The LysR substrate-binding domain-containing protein from Alphaproteobacteria poses a problem of mixed chemistry. Its binding site spreads over helices, strands and loops, where leucine, isoleucine, valine, proline and phenylalanine lie among serines and charged side chains. A binder has to cover nonpolar surface while leaving polar groups either a partner or access to water.

Target sequence: MDAARGFQFTPILAARNIIACRIGHPLLRRKKLSTDDLLDFPWIAPLPGSPLLADLHALLLSIGLPEVSIRYSGGSLLSVFNYLEETDALTILPHSVVFAHRKDRQITVLPLQIPQPPRSLGILRAASESPLPAADKLARHIMRKFDLLRFLIERHQTSIVWGRNDNRD

The starting design is a helical minibinder of 86 residues: SEEADLIKALAVIDMIIYRLPQALSPQEVLRALGRESPEELRRFTRRAVEDVFGPGPPERLVDLVVKALRILIQMQRRADAAAGRS

A model of the two together, with the target as the first chain:
């Protein structure tokens, strides 16, 4: 365990991407979910030029899928949530965003492991490469402030894995 | 609650890093934000919080995000100095 190297930075700052959908989505009832199932449903494309759009394209390429059906593109985050809640569409979002809206929106995470881009490593690697004691103290301060946040995100992820199959919020 | 504010702050930070128009890596975003005045950084942050949670966010949430961004900016500066970047 590399706790002194900013272990808690990595889970918090390595913005984990997930596939978001409405609560009650048909894919949530499947006993075995595969990446091919993603083709059966329309997608919301992230904003043009955004890292999330690039991540969606990379995800599709990495799993060998052709272009998916795009039914909605752009718009505010509120528009995306409204569209997800009213349809069987899928989209890609940071896990923290879905988690932050878990009590206000009828949106959840599709329980499918997807490849994660390495682009966040630059920030975390820089922190771990600092040999200065002051940098370590600062990193520990940030980690303590966000420790509760990491714990809550991990518990949210565990609840979604369907061992208990509920969102008790 | 403090817990709810931290969750929201993380979401805003993630959206700042992943929503900015492309040509900027997360490191480049932090470098750009580090060149802004304190008032410019706060204005940017308020807009980002509004983009995620709607108009009229609590000022305590804006304050929290600004504080977190300043910490990340300083970490990026130290990483750049260690790597010989300015």

All structures and binding outcomes described here are predicted by computation, and none has been measured.

At the start, binder helix 1 makes most of the contacts, running from the target helix that carries Lys145 and Leu149, across target Pro94 to Ala100, to the target loop around Pro51. Binder helix 3 meets target Leu77, Ala100 and His101, and helix 4 meets target Leu138 and Ile142. Each mutant is made from, and compared with, the working design, the highest-ranked sequence so far. All mutations are in the binder.

## Mutant 1: Ala11Val

Ala11Val is predicted to destabilize the complex. Binder Ala11, in helix 1, rests against target Val97, and with valine there the binder cannot be placed reliably. A branched side chain may be too bulky for this close approach, and valine also suits a helix less well than alanine. The starting sequence remains the working design.

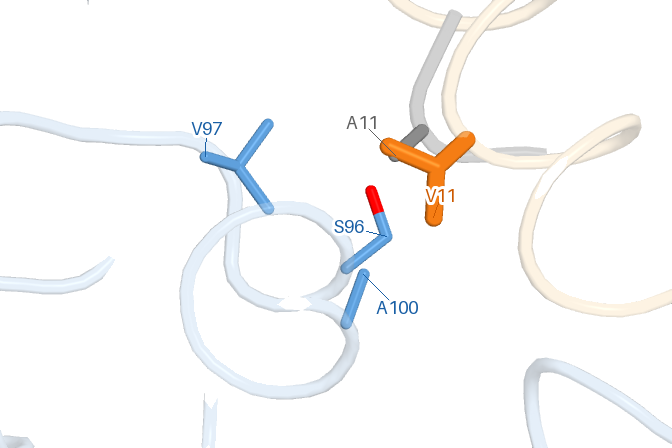
Ala11Val with target Ser96, Val97 and Ala100, showing the old side chain in gray, the new one in orange and target residues in blue. These views use one predicted model apiece and draw its polar contacts as dashes; only those that persist from model to model count as bonds in the text.

## Mutant 2: Phe53Gln

Phe53Gln ranks lower and is dropped. The phenylalanine, in binder helix 3, lies against target Ala100 and His101. Glutamine exchanges its aromatic ring for a flexible polar amide, but no dependable model of the complex results, so there are no new contacts to explain the decline.

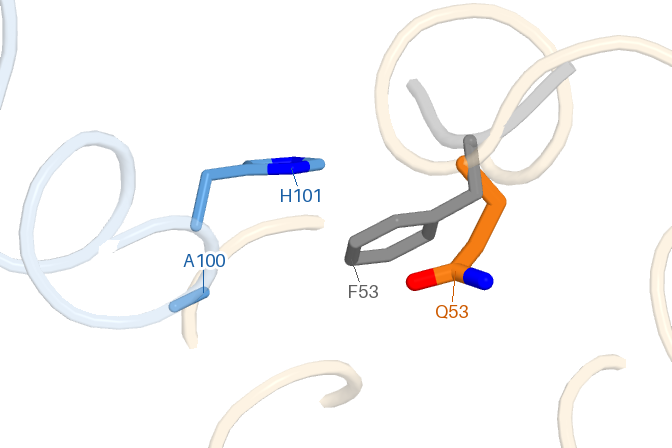
Phe53Gln with target Ala100 and His101.

## Mutant 3: Leu6Phe/Phe53Leu

The predicted effect of Leu6Phe/Phe53Leu is negative. In the working design, binder Leu6 in helix 1 touches target Lys145, while binder Phe53 covers target Ala100 and His101. Both positions stay hydrophobic, but one grows and the other shrinks. The mutant's placement is uncertain, and the loss cannot be assigned to either mutation. Neither is kept.

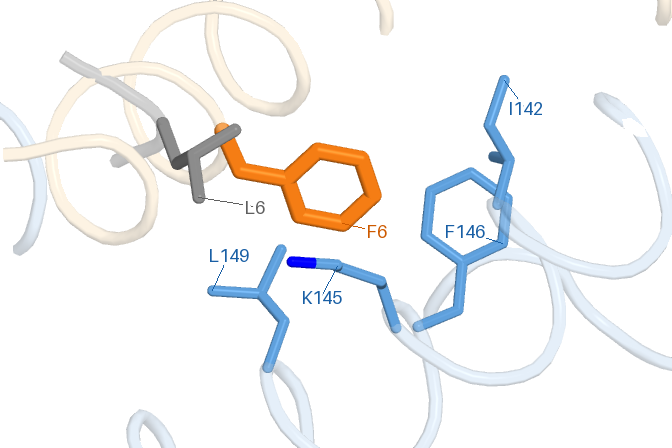
Leu6Phe with target Ile142, Lys145, Phe146 and Leu149.

## Mutant 4: Tyr18Ala/Arg19Asn

Tyr18Ala/Arg19Asn is predicted to stabilize the complex greatly. Near the end of binder helix 1, Tyr18 spreads over target Ala15, Pro51, Leu52, Pro94 and Arg119. Alanine retains only the packing on Leu52 and Pro94, but its backbone now hydrogen-bonds to the backbone of target Leu52. Binder Arg19 merely grazes target Leu47, Pro51, Gly75 and Leu77, whereas the shorter asparagine settles against Leu47.

The binder also shifts. Its Leu10 moves from target Leu149 to Arg150, its Ala11 gains target Ser96, its Asp14 gains target Ala15, and its Glu3 leaves target Leu152. A plausible reading is that smaller side chains let the helix approach the target loop closely enough for the main chains to pair, although the share of each mutation is unknown. Both enter the working design.

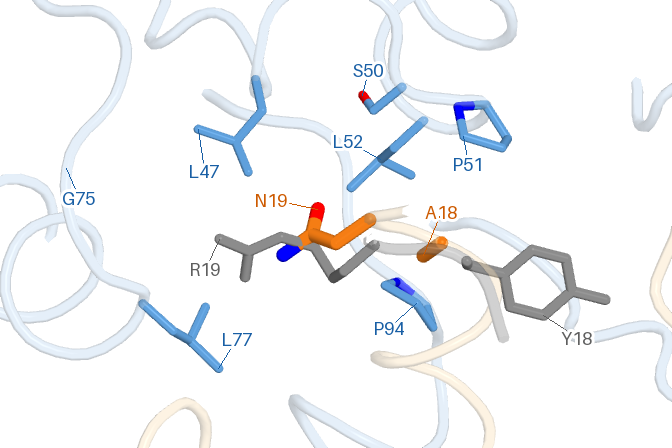
Tyr18Ala/Arg19Asn with target Leu47, Pro51, Leu52, Pro94 and neighboring residues.

## Mutant 5: Val52Leu

Val52Leu ranks far lower. At this position in binder helix 3, both residues touch target Leu77 and make a backbone hydrogen bond to target His101. The differences arise elsewhere: binder Ala68 loses target Phe146, binder Leu72 trades target Leu13 and Met143 for Ile12, and binder Ile13 picks up target Leu13. The longer side chain may alter how the binder's helices fit together, disturbing helix 4 from a distance. Valine stays.

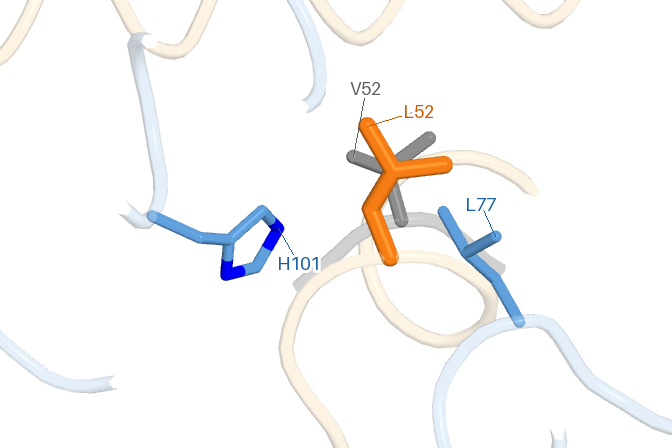
Val52Leu with target Leu77 and His101.

## Mutant 6: Phe53Met

Phe53Met has a negative predicted effect and is set aside. Methionine still reaches target His101 but no longer covers Ala100, and binder Leu72 loses target Leu13. These losses may contribute, though they do not establish a cause. Keeping a large hydrophobic side chain here is evidently not enough to preserve the ranking.

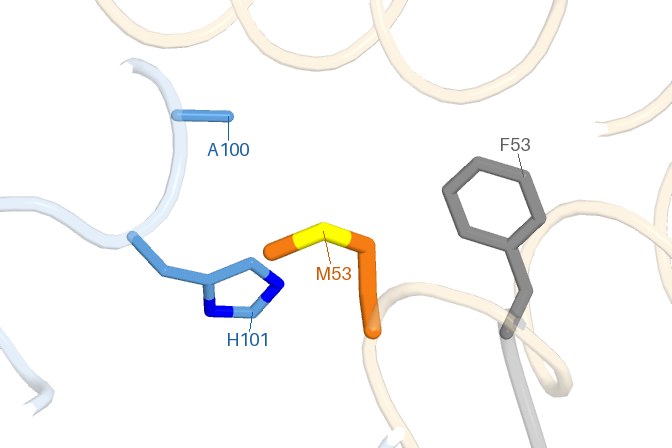
Phe53Met with target Ala100 and His101.

## Mutant 7: Pro21Tyr

With Pro21Tyr, the design ranks lower. The proline, in the loop after binder helix 1, only brushes target Gly49, and tyrosine does no more than brush target Pro48. Meanwhile target Arg150 loses its packing with binder Leu10 and its salt bridge with binder Asp14, and binder Leu72 leaves target Leu13. Proline restricts the backbone, so its value may lie in shaping the loop. It is retained.

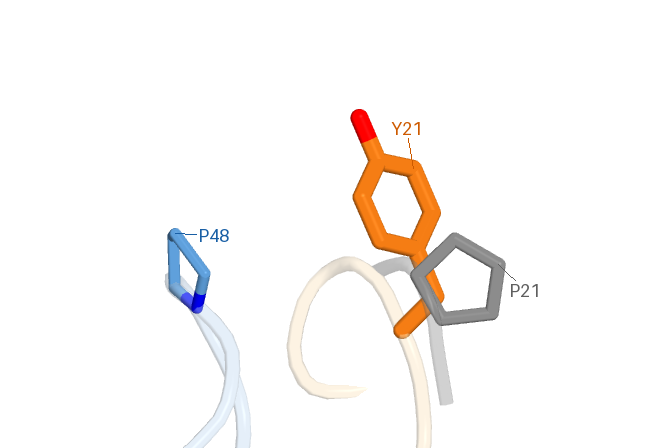
Pro21Tyr with target Pro48, the old binder superimposed on the new pose.

## Mutant 8: Ala11Glu/Asn19Ser

Ala11Glu/Asn19Ser is predicted to destabilize the complex severely. Binder Ala11 fits against target Ser96 and Val97, and binder Asn19 against target Leu47, but the mutant adopts no convincing bound arrangement. Glutamate would bring bulk and charge to a spot where valine is already unfavorable, which suggests limited room. The serine may also contribute, and both mutations are discarded.

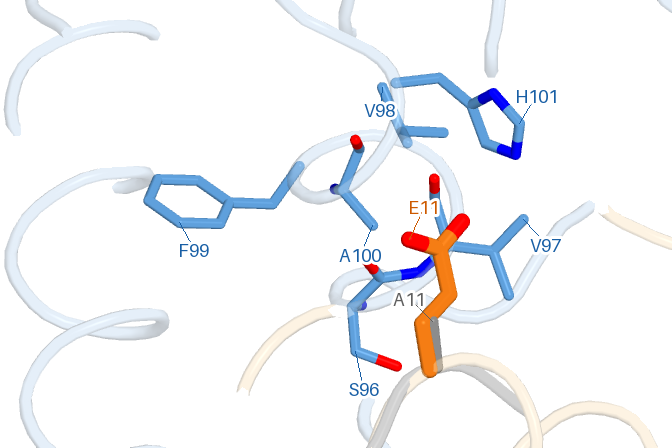
Ala11Glu with target Ser96 through His101, the mutant superimposed on the earlier design's pose.

## Mutant 9: Ile7Phe

The predicted effect of Ile7Phe is strongly negative. In binder helix 1, isoleucine contacts target Phe99 and Ala100, while phenylalanine holds only Phe99. The binder moves, so that its Leu10 and Asp14 both lose target Arg150 and its Ile71 loses target Ile142, although its Gln22 gains target Gly49. The larger, rigid ring probably cannot fit without displacing the helix. The working design keeps isoleucine.

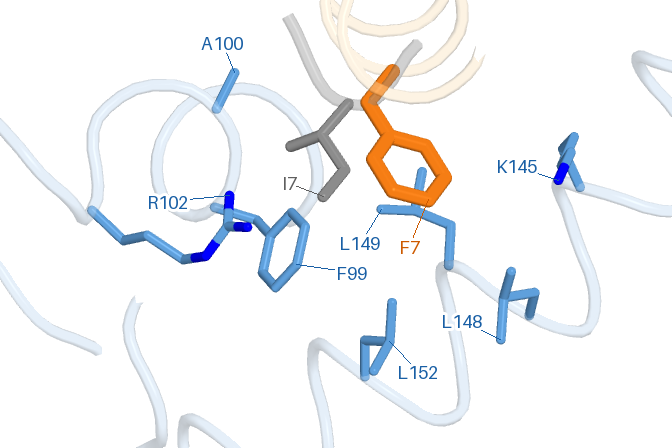
Ile7Phe with target Phe99, Ala100, Leu149 and neighboring residues.

## Mutant 10: Met15Gln/Arg78Ala

Met15Gln/Arg78Ala ranks much lower and is not carried forward. Binder Met15, in helix 1, sits on a nonpolar patch formed by target Leu93, Pro94 and Val97. Glutamine only skims target Leu77, Pro94 and Val97. In binder helix 4, Arg78 has marginal contact with target Asp136, as the alanine does with target Leu132 and Ala135.

Binder Leu10 and Asp14 again lose target Arg150, and gains elsewhere, such as binder Met75 on target Ile142, do not compensate. Putting a polar amide over the nonpolar patch seems the likelier cause, but the mutations are not tested separately.

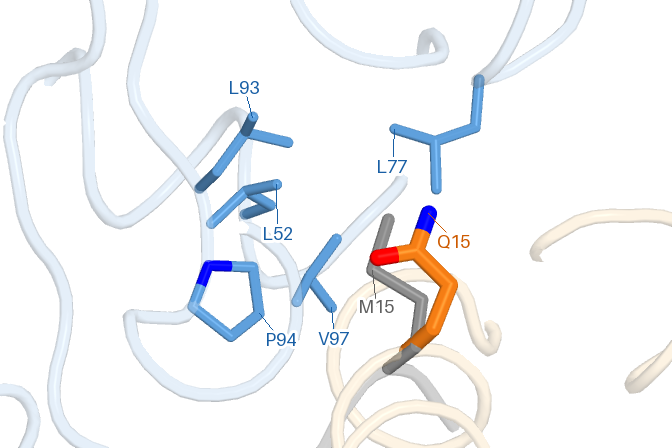
Met15Gln with target Leu52, Leu77, Leu93, Pro94 and Val97.

## Mutant 11: Ala4Glu

Ala4Glu is predicted to stabilize the complex. Alanine, near the start of binder helix 1, has no consistent contact with the target. Glutamate reaches target loop residues Arg102 and Lys103 and forms salt bridges with them, while binder Ala79 gains target Leu124 elsewhere. The benefit probably comes from pairing opposite charges at the rim, where the carboxylate can remain partly in water. Glu4 joins the working design.

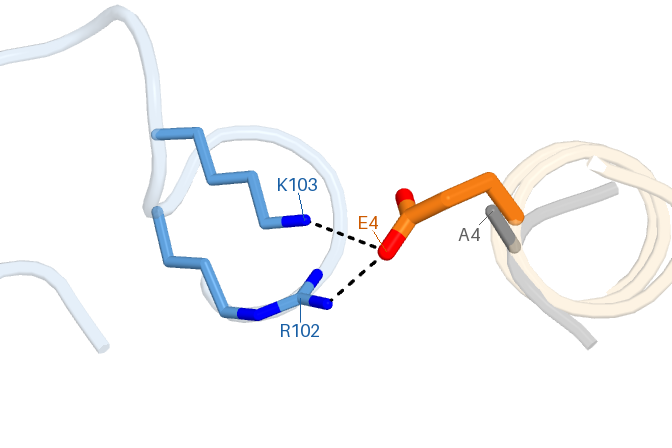
Ala4Glu with target Arg102 and Lys103.

## Mutant 12: Leu10Asp/Ile71Glu

For Leu10Asp/Ile71Glu, the predicted effect is negative. Binder Leu10, in helix 1, lies against target Ser96, Phe146 and Arg150, but aspartate contacts target Phe9 instead. Binder Ile71, in helix 4, nestles among target Ala139, Ile142 and Met143, whereas glutamate just grazes target His141.

The binder changes position, separating its Leu6 from target Lys145, its Pro26 from target Leu121 and its Met75 from target Ile123. Burying carboxylates against largely nonpolar surface is costly, which could explain the move, though either mutation might dominate. The working design is unchanged.

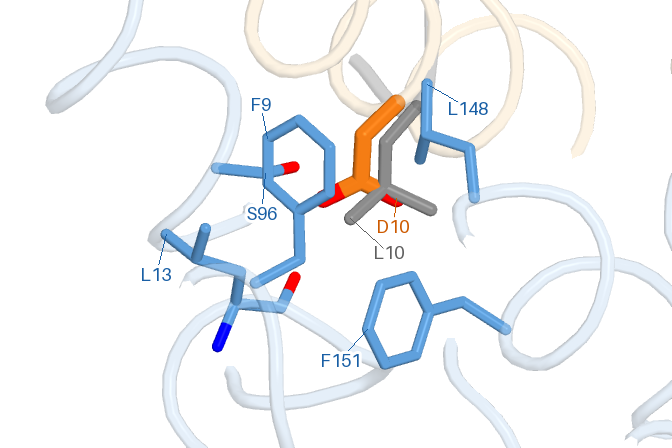
Leu10Asp with target Phe9, Leu13, Ser96, Leu148 and Phe151, the old binder superimposed on the new pose.

## Mutant 13: Leu20Asn

Leu20Asn ranks higher. Leucine, in the loop after binder helix 1, hardly reaches target Pro51, while asparagine packs against it. A backbone hydrogen bond also appears between binder Ala23 and target Gly49. Asparagine readily adopts turn conformations, so it may help the binder loop lie alongside the target loop. The working design takes on Asn20.

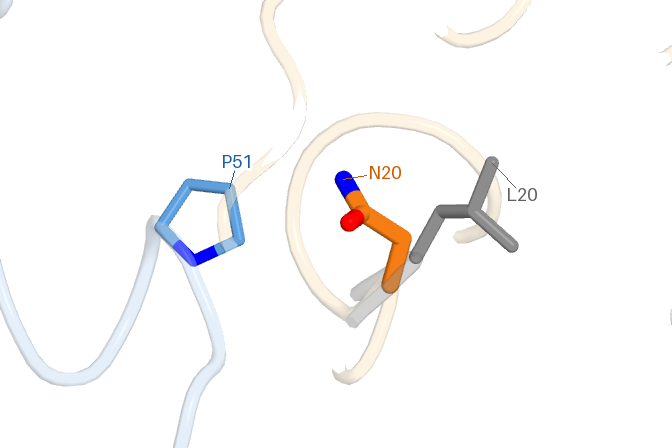
Leu20Asn with target Pro51.

## Mutant 14: Leu10Gln/Gln27Glu

Leu10Gln/Gln27Glu leaves the ranking essentially unchanged. At binder position 10, glutamine keeps target Phe146 but gives up Ser96 and Arg150. Binder Gln27, in helix 2, hydrogen-bonds to the backbone of target Ser120 and rests on Leu121. Glutamate, which lacks the amide donor, only brushes target Ser120 and Gly122.

The binder also loses the salt bridge from its Asp14 to target Arg150, and the packing of its Ile13 and Ile71 on target Phe146 and Met143, respectively. A new salt bridge between binder Glu2 and target Lys145 may offset this in part, but the contacts do not fully explain the tie. The mutations are not adopted.

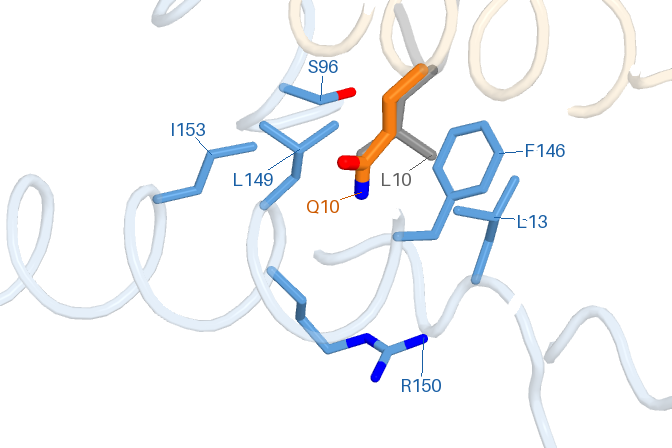
Leu10Gln with target Ser96, Phe146, Arg150 and neighboring residues.

## Mutant 15: Phe53Ser

The predicted effect of Phe53Ser is about neutral. The ring's packing on target Ala100 and His101 gives way to a faint contact with His101, so an aromatic residue appears dispensable in this design. The contacts do not explain why serine is tolerated when glutamine and methionine rank lower, though those mutants come from earlier working designs. Phenylalanine stays.

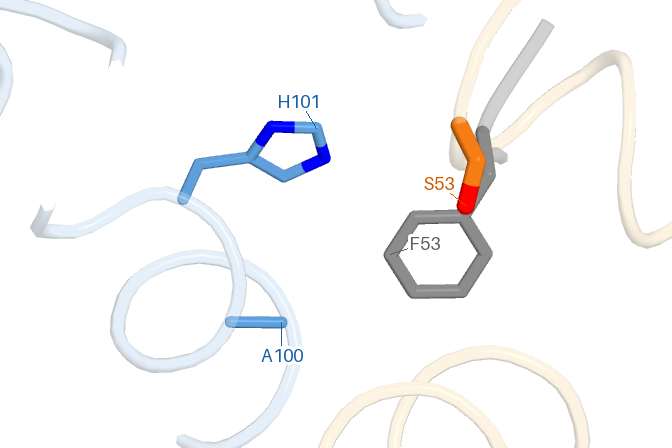
Phe53Ser with target Ala100 and His101.

## The highest-ranked design

The best design of the series carries Ala4Glu/Tyr18Ala/Arg19Asn/Leu20Asn. It ranks far higher than the start, and its interface is predicted with confidence.

Final sequence: SEEEDLIKALAVIDMIIANNPQALSPQEVLRALGRESPEELRRFTRRAVEDVFGPGPPERLVDLVVKALRILIQMQRRADAAAGRS

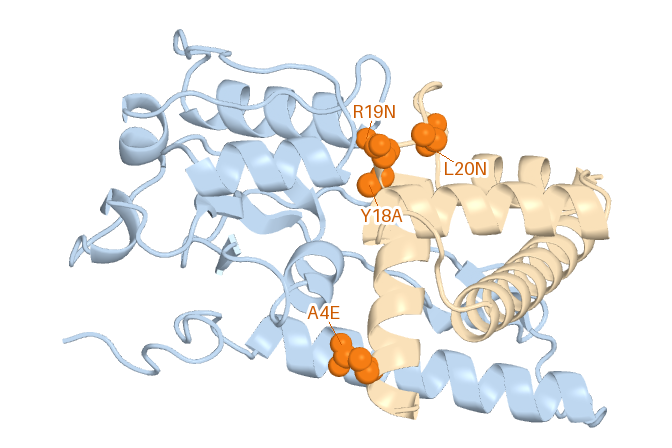
The whole final complex, with the target in pale blue, the binder in pale orange and the side chains that differ from the start as orange spheres.

## What this target wants from a binder

The predictions favor an interface built on a closely fitted helix 1. That means an aliphatic binder Ile7 against target Phe99 and Ala100, a small binder Ala11 against target Ser96 and Val97, and probably a nonpolar binder Met15 over target Leu93, Pro94 and Val97. At the rim, they favor glutamate at binder position 4, facing target Arg102 and Lys103. Binder Asp14 hydrogen-bonds to target Ser96 and pairs with Arg150, although one mutant loses that salt bridge without falling in rank.

Beside the target loop from Leu47 to Leu52, the models prefer compact residues that accompany backbone hydrogen bonding: binder Ala18 and Asn19 as a pair, then Asn20, with Pro21 retained. Valine is preferred to leucine at binder position 52, and binder Ile71, Leu72 and Met75 supply nonpolar packing around target Met143. Binder positions 10 and 53 show some latitude, but no simple rule.

The predictions argue against added bulk at binder positions 7, 11 and 52, and against tyrosine in place of the loop proline. With less certainty, because the evidence comes from paired mutations, they also disfavor a polar residue at position 15 and acidic residues at positions 10 and 71 together.